The starting design is a 66-residue minibinder against bacterial ribonuclease H. Its single strand pairs with target strands on both sides, its opening loop lies along the target's surface, and its helix makes polar and aromatic contacts.

Target sequence: MYTDGACSGNPGPGGWGAVMRWNGHEKELCGGEAETTNNRMEMMAVIQALKAIKGHPKIEIYTDSKYVMQGITEWLDGWKARGWKTAGKKPVKNVDLWQRMDELVSRHDVTFHWVKGHDGHPENERADSLAVAGIPQ

Starting binder sequence: PDADAQGEVNAINAPSVRVFVAARLYFPPGGSRAEQDRVQREEEERDIREQFREEGEPARALAASQ

Structure prediction before any mutation:
């Protein structure tokens, strides 16, 4: 259940969006969940986009999520080495999605790029609109 | 199917695919988009700090370098 003005880290409605462009083609994806978090939706967008790709192109993912970036660049290798436990021996938060992401990223040639949200990137703005559209009513 | 057939991106002959992603939480009407973005970023940053704390001394050392 969400509260006014914030999603206080408790699950609530959320959506994700992705814009994919290749060889002059474009595809838009979106979805959502009634009980989710922002970080889970950021990860879901990546997961669903990677699942949609046929072939083995070089994949460039542009995200405004520092959480996704930190997980990919700082935490993932350690989690895998420890059998998906934190250094404190606790279960990894969002491990279900991190495992799916690791599997997909490992099968593809993927590079992640962080972009500042609302920094004039039309594709990011369109992905945001798709995320809004994905929020369950 | 392991790839959504209706949502497939056929990149067999493409050198690259660019993917732009975003997420949005539901916010009650009356708030600005900029304020919603700020709230989402603050919660994200809080989660990142908590995760670094759970990774212990080596993870905290990495956080300090950022």
């Amino acid at each position: 259940m969400y509260t006014d003005g914030a999603c206080s880290g408790n699950p609530g409605p959320g959506g994700w969006g992705a814009v994919m462009r290749w060889n002059g083609h474009e595809k838009e994806l979106c979805g959502g969940e009634a009980e989710t978090t922002n970080n889970r939706m950021e990860m879901m967008a990546v997961i669903q986009a990677l699942k949609a790709i046929k072939g083995h192109p070089k994949i460039e993912i542009y995200t405004d999520s520092k959480y996704v970036m930190q997980g990919i660049t700082e935490w993932l290798d350690g989690w895998k080495a420890r059998g998906w436990k934190t250094a404190g021996k606790k279960p990894v938060k969002n491990v279900d999605l991190w495992q799916r992401m690791d599997e997909l990223v490992s099968r593809h040639d993927v590079t992640f790029h962080w972009v500042k949200g609302h920094d004039g990137h039309p594709e990011n703005e369109r992905a945001d609109s798709l995320a809004v559209a994905g929020i369950p009513q | 199917p392991d790839a959504d057939a209706q949502g497939e991106v056929n990149a067999i002959n493409a050198p690259s695919v660019r993917v732009f992603v975003a997420a949005r939480l539901y916010f009650p009407p009356g708030g600005s988009r900029a304020e919603q973005d700020r709230v989402q970023r603050e919660e994200e940053e809080r989660d990142i700090r908590e995760q670094f704390r759970e990774e212990g001394e080596p993870a905290r050392a990495l956080a300090a370098s950022q």

Every structure and outcome here is predicted, and none comes from measurement. Each candidate changes the binder and is compared with the incumbent, the best design up to that point.

## Candidate 1

What happens with Val9 to Ile, Ala22 to Ile and Glu54 to Thr?

Prediction: Affinity is expected to fall, so the starting design stays. In the opening loop, Ile9 keeps most of valine's contacts but stops resting against target Ala52. On the strand, Ile22 gains no partner. In the helix, Thr54 loses glutamate's backbone hydrogen bond with target Gly88 and most contact with Thr86. That loosening may explain the decline, though no change is tested alone.

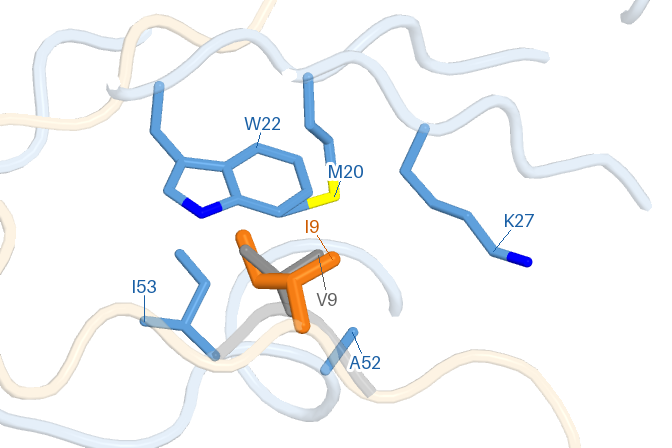
Binder Val9 to Ile, with the old side chain gray, the new one orange, and target residues including Met20, Trp22 and Ala52 blue. Here and below, any dashes link polar atoms that lie close in one sampled model; the text follows the consensus of the predictions, so the two can differ.

## Candidate 2

How does the binder take Ile12 to Ala with Phe20 to Tyr?

Prediction: The pair is predicted to be neutral and is not kept. Loop residue Ile12 only grazes the target, so alanine has little to lose, although neighbouring Ala11 drops a backbone bond with target Lys54. On the strand, Tyr20 meets target Val19, Tyr62 and Glu123 just as phenylalanine does.

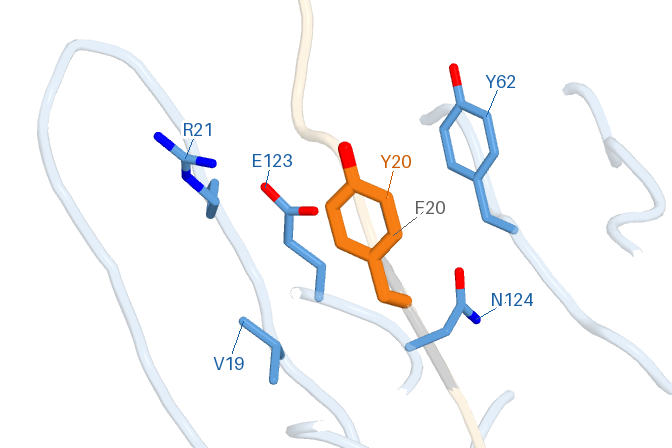
Binder Phe20 to Tyr beside target Val19, Tyr62 and Glu123.

## Candidate 3

What follows from Val21 to Asn and Phe27 to Glu?

Prediction: This is a poorer predicted binder and is set aside. Strand residue Val21 sits among target Ala18, Ala45, Val46 and Thr63. Asparagine hydrogen-bonds to Glu42 and Thr63 but gives up Ala18 and Val46, suggesting that a polar amide suits this largely nonpolar pocket poorly. Loop position 27 has no lasting target contact in either form.

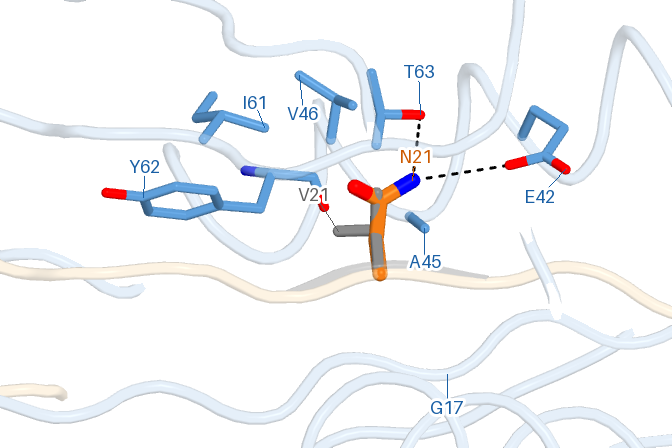
Binder Val21 to Asn among target Glu42, Ala45, Val46 and Thr63.

## Candidate 4

What about Ser16 to Trp with Asp47 to Thr?

Prediction: Modelled affinity is about the same, and the incumbent stays. On the strand, the large indole touches only target Lys58, as serine does. In the helix, Thr47 loses aspartate's hydrogen bond to target Asn39, which appears dispensable in this combination.

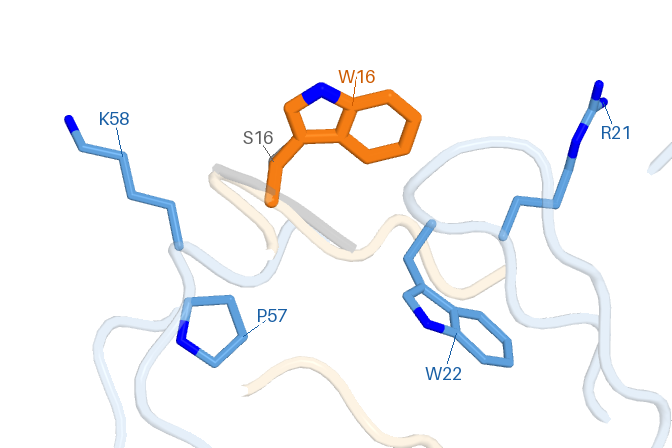
Binder Ser16 to Trp near target Pro57 and Lys58.

## Candidate 5

What does Glu8 to Asn do alone?

Prediction: It is predicted to be neutral and is not carried forward. This loop residue keeps its contact with target Lys54 and adds Ala52. Elsewhere, binder Asp2 reaches target Trp22 and His25, while hydrogen bonds to target Lys27 and Asp64 disappear, so gains and losses may cancel.

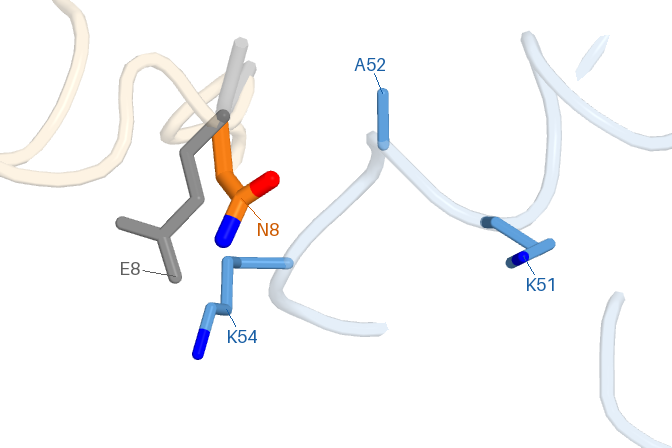
Binder Glu8 to Asn beside target Lys51, Ala52 and Lys54.

## Candidate 6

How does Ala22 to His fare?

Prediction: The change is predicted to be tolerated without gain, so alanine stays. Histidine preserves the strand's backbone pairing with target Gly17 and its contacts with Ala127 and Asp128, and adds Asn124. There seems to be room for a ring here, but little reward.

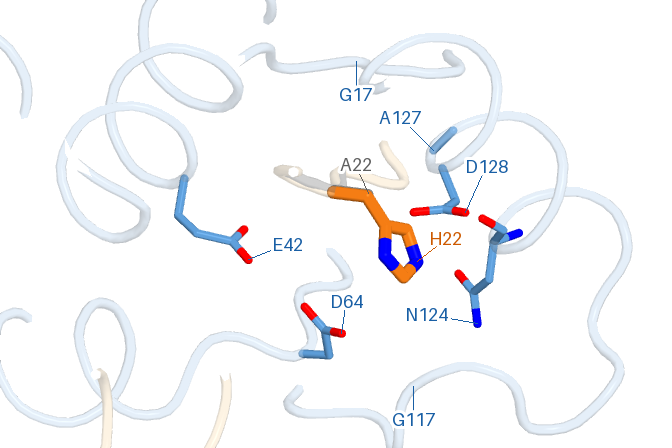
Binder Ala22 to His near target Gly17, Asn124, Ala127 and Asp128.

## Candidate 7

What is the effect of Gly31 to Met?

Prediction: Computed affinity rises, and this candidate becomes the incumbent. Position 31 lies in the loop between strand and helix, where neither residue holds a target contact. Binder Glu55 gains contact with target Trp79, but it also does so in the neutral Candidates 5 and 6. Replacing a flexible glycine might restrain the loop; the contacts themselves do not explain the gain.

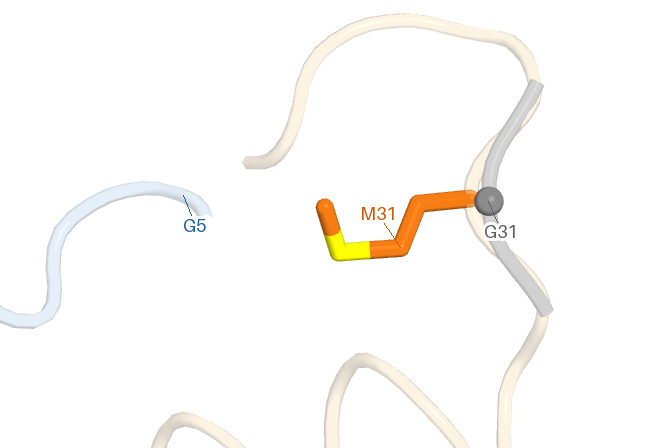
Binder Gly31 to Met, shown with target Gly5.

## Candidate 8

What comes of Ile12 to Glu and Ser16 to Glu?

Prediction: Modelled binding hardly moves, and neither change is kept. In the incumbent, Ile12 lies against target Lys54 and shares a backbone bond with it, and glutamate preserves both. Glu16 loses serine's contact with target Lys58 and sits near the like-charged Glu60, at no evident net cost.

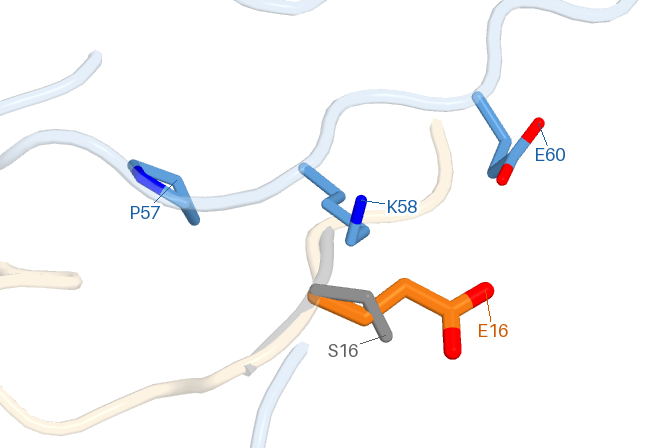
Binder Ser16 to Glu beside target Pro57, Lys58 and Glu60.

## Candidate 9

How do Glu8 to Gln and Glu44 to Leu compare with the incumbent?

Prediction: Together they are predicted to be severely damaging and are dropped. Helix residue Glu44 hydrogen-bonds to target Ser65 and to the backbone of Lys66 and Tyr67. Leucine's side chain can make none of these bonds and retains only contact with Tyr67. Gln8 simply settles against target Ala52, so the lost network is the likelier cause.

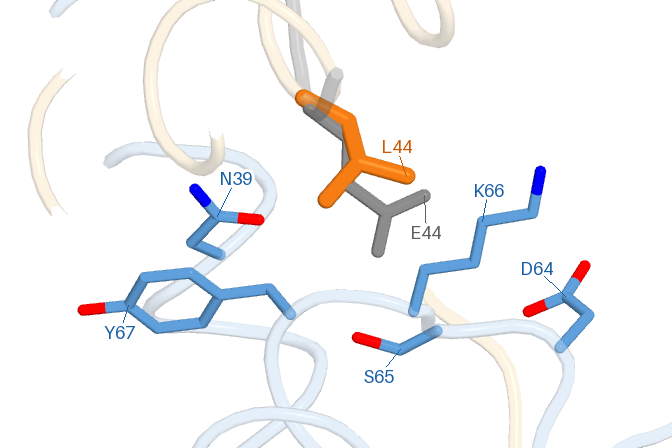
Binder Glu44 to Leu facing target Ser65, Lys66 and Tyr67.

## Candidate 10

What happens with Glu8 to Lys and Arg24 to Leu?

Prediction: Expected binding is weaker, and the incumbent stands. Near the strand's end, Arg24 forms a salt bridge with target Asp128 and lies along Ala131, Val132 and Ile135. The shorter, uncharged leucine keeps only the backbone pairing with target Gly15. This probably matters more than Lys8, which touches target Ala52, though the two are not separated.

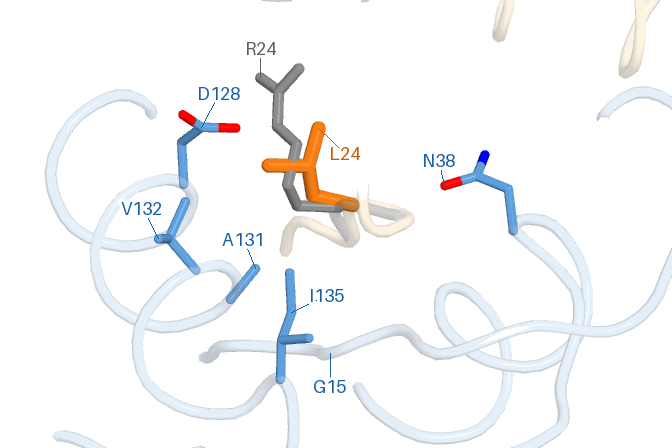
Binder Arg24 to Leu near target Asp128, Ala131, Val132 and Ile135.

## Candidate 11

What do Ala3 to Ile, Glu8 to Asn and Ser16 to Glu do together?

Prediction: The set is predicted to be advantageous, and all three join Met31 in the incumbent. Ile3 reaches target Trp22 and Lys27, where alanine has no lasting contact, and binder Asp2 gains a hydrogen bond to target His25. Asn8 rests against target Ala52 and Lys54, while Glu16 touches Lys58 and lies near Glu60. Those two changes appeared earlier in neutral candidates, which points to Ile3's hydrophobic contact without isolating it.

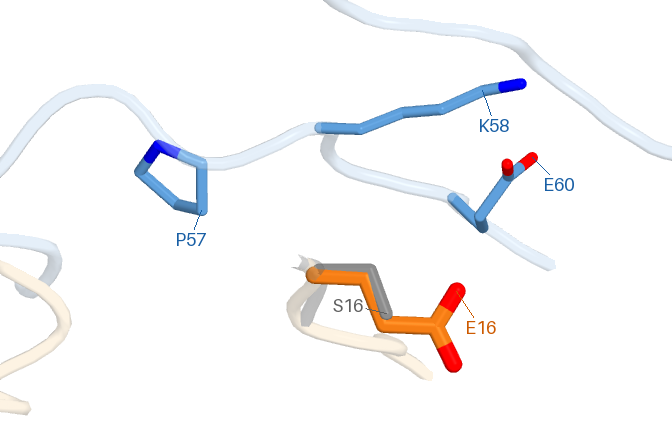
Binder Ser16 to Glu with target Pro57, Lys58 and Glu60.

## Candidate 12

Where do Asn13 to Tyr and Glu44 to Lys lead?

Prediction: Computed affinity falls sharply, and both are discarded. Loop position 13 only brushes target Asn23 either way. Lys44 forms salt bridges with target Glu42 and Asp64 but abandons Ser65, Lys66 and Tyr67. A carboxylate can accept hydrogen bonds from backbone amides, whereas lysine's amine cannot, and the new bridges apparently do not compensate.

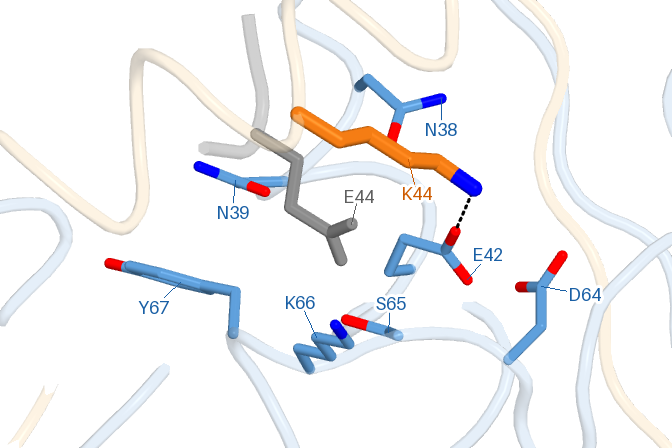
Binder Glu44 to Lys among target Glu42, Asp64, Ser65, Lys66 and Tyr67.

## Candidate 13

What about Asp2 to Pro with Phe52 to Leu?

Prediction: This is a better predicted binder and becomes the incumbent. Pro2 stays against target Trp22 and His25, though it loses the hydrogen bond to His25. In the helix, Leu52 sits against target Trp75, which Phe52 by now only skims. Either nonpolar side chain may fit its aromatic neighbours better, and the credit cannot be divided.

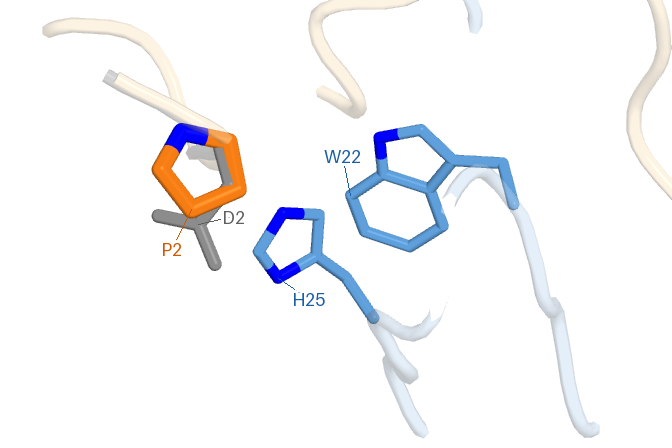
Binder Asp2 to Pro beside target Trp22 and His25.

## Candidate 14

How do Glu35 to Asp, Glu43 to Lys and Glu57 to Leu fare?

Prediction: They are predicted to be neutral overall and are not kept. In the helix, position 35 stays clear of the target, while Lys43 loses glutamate's hydrogen bond to target Ser8. In the following loop, Leu57 removes a negative charge near target Glu74, and binder Leu62 gains contact with target Lys66 and Met69. These effects may offset one another.

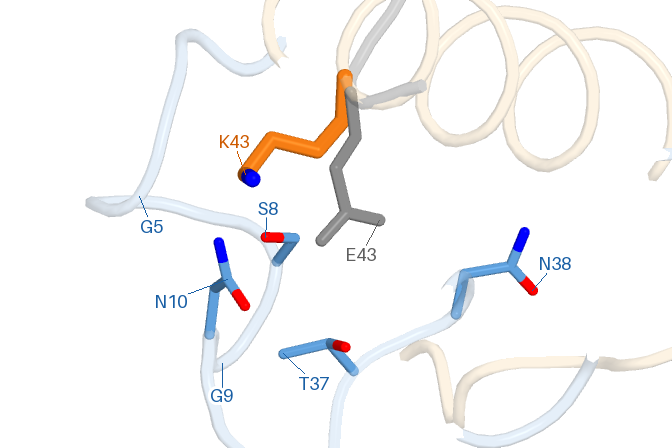
Binder Glu43 to Lys near target Ser8, Gly9 and Asn10.

## Candidate 15

What does Asn8 to Tyr do?

Prediction: Expected affinity holds level, so asparagine stays. Tyrosine keeps the contacts with target Ala52 and Lys54 and extends to Lys51. Together with Candidate 5, this suggests that the position accepts quite different side chains.

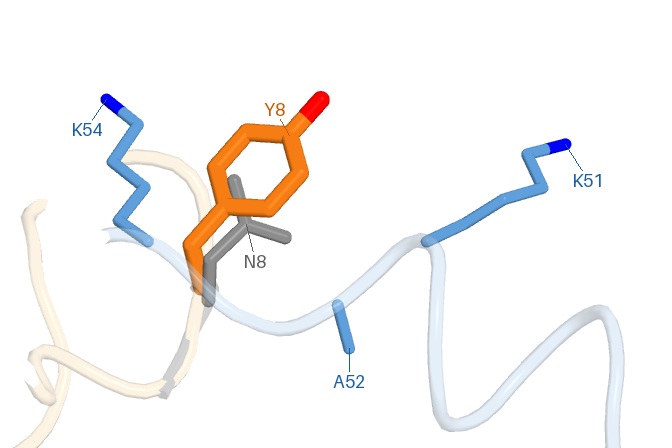
Binder Asn8 to Tyr beside target Lys51, Ala52 and Lys54.

## Candidate 16

What is the effect of Phe20 to Tyr alone?

Prediction: It is predicted to be tolerated, with no advantage, and phenylalanine remains. Both rings lie against target Val19, Tyr62 and Glu123, and the backbone pairing is intact. The added hydroxyl finds no hydrogen-bond partner on the target, so the shared ring seems to do the work.

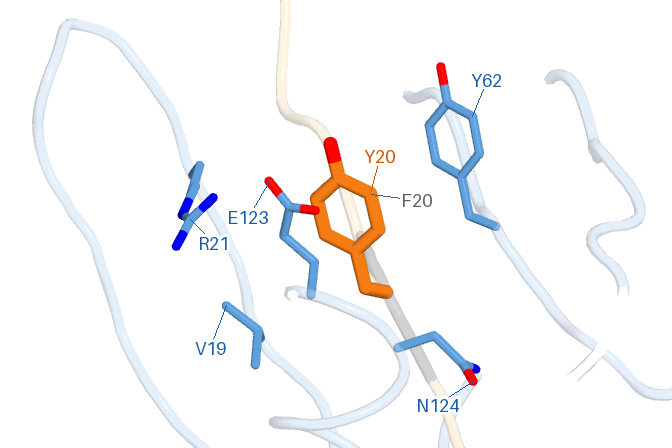
Binder Phe20 to Tyr with target Val19, Arg21, Tyr62 and Glu123.

## Candidate 17

What follows from Ala22 to Tyr, Gln40 to Ala and Ala63 to Asp?

Prediction: The combination is predicted to be deleterious and is set aside. Tyr22 adds contact with target Asp64 and a hydrogen bond to His118, but neighbouring binder Val21 loses touch with target Val46. In the helix, Ala40 forfeits glutamine's hydrogen bond and contact with target Asn38. Loop position 63 stays off the target. Crowding by tyrosine or the loss of glutamine could each contribute.

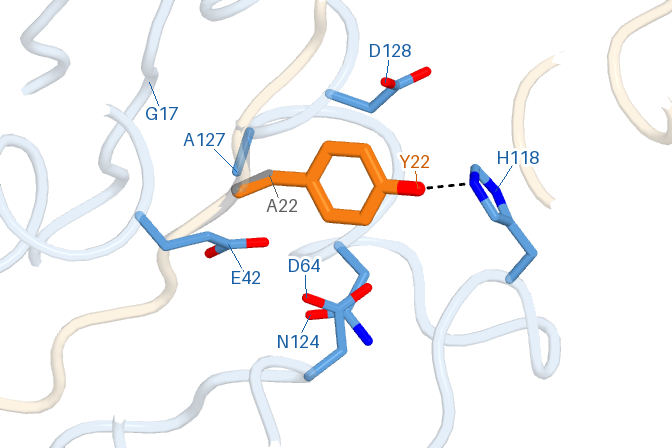
Binder Ala22 to Tyr among target Asp64, His118, Ala127 and Asp128.

## Candidate 18

What happens when Phe20 to Tyr accompanies Leu25 to Arg?

Prediction: Modelled binding is essentially unchanged, and the incumbent stays. Tyr20 again reproduces phenylalanine's contacts. At the strand's end, Arg25 trades leucine's contacts with target Thr37 and Asn38 for target Gly9, Asn10 and a hydrogen bond to the Ser8 backbone. Binder Gln40 loses its hydrogen bond to target Asn38 here too, so that bond alone may not explain Candidate 17.

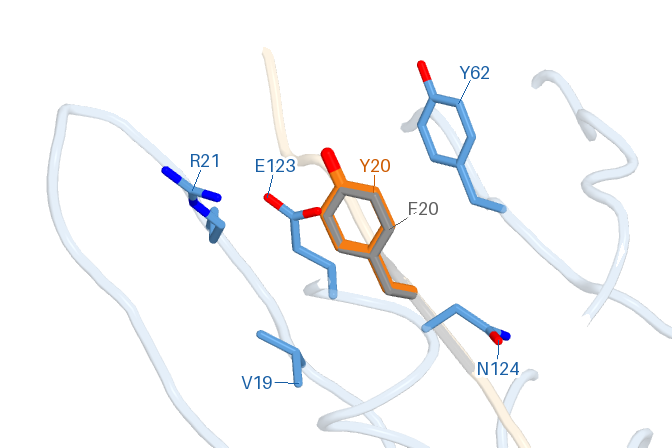
Binder Phe20 to Tyr near target Val19, Tyr62, Glu123 and Asn124.

## The resulting design

Candidate 13 is the best overall, with far stronger predicted binding than the start and a confidently modelled interface. It carries Asp2 to Pro, Ala3 to Ile, Glu8 to Asn, Ser16 to Glu, Gly31 to Met and Phe52 to Leu.

Final binder sequence: PPIDAQGNVNAINAPEVRVFVAARLYFPPGMSRAEQDRVQREEEERDIREQLREEGEPARALAASQ

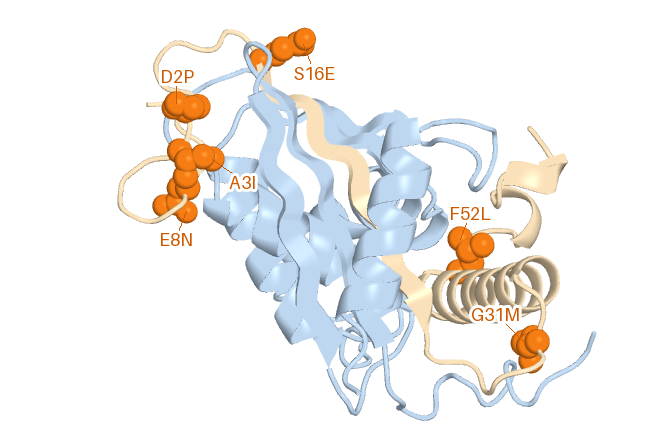
The whole final complex, with the target pale blue, the binder pale orange and the side chains that differ from the start as orange spheres.

## What does this target want from a binder?

The predictions favor a strand, binder positions 16 to 25, whose backbone pairs with the target on both sides. It appears to need a small hydrophobic residue at 21 and arginine at 24, which reaches target Asp128. Either phenylalanine or tyrosine serves at 20. In the helix, the strongest signal is for Glu44, bonded to target Ser65 through Tyr67: both candidates that replace it have far weaker predicted binding, although each carries a second change.

The favored designs also place nonpolar side chains against target tryptophans, with binder Pro2 and Ile3 at Trp22 and Leu52 at Trp75. Methionine is favored over glycine at binder position 31 for reasons the contacts do not show, while positions 8, 12 and 16 accept varied residues.

The predictions argue against leucine or lysine at 44, asparagine at 21 and leucine at 24. Position 22 calls for care: histidine is tolerated, but isoleucine and tyrosine appear only in poorer predicted binders, alongside changes that strip contacts from binder Glu54 or Gln40.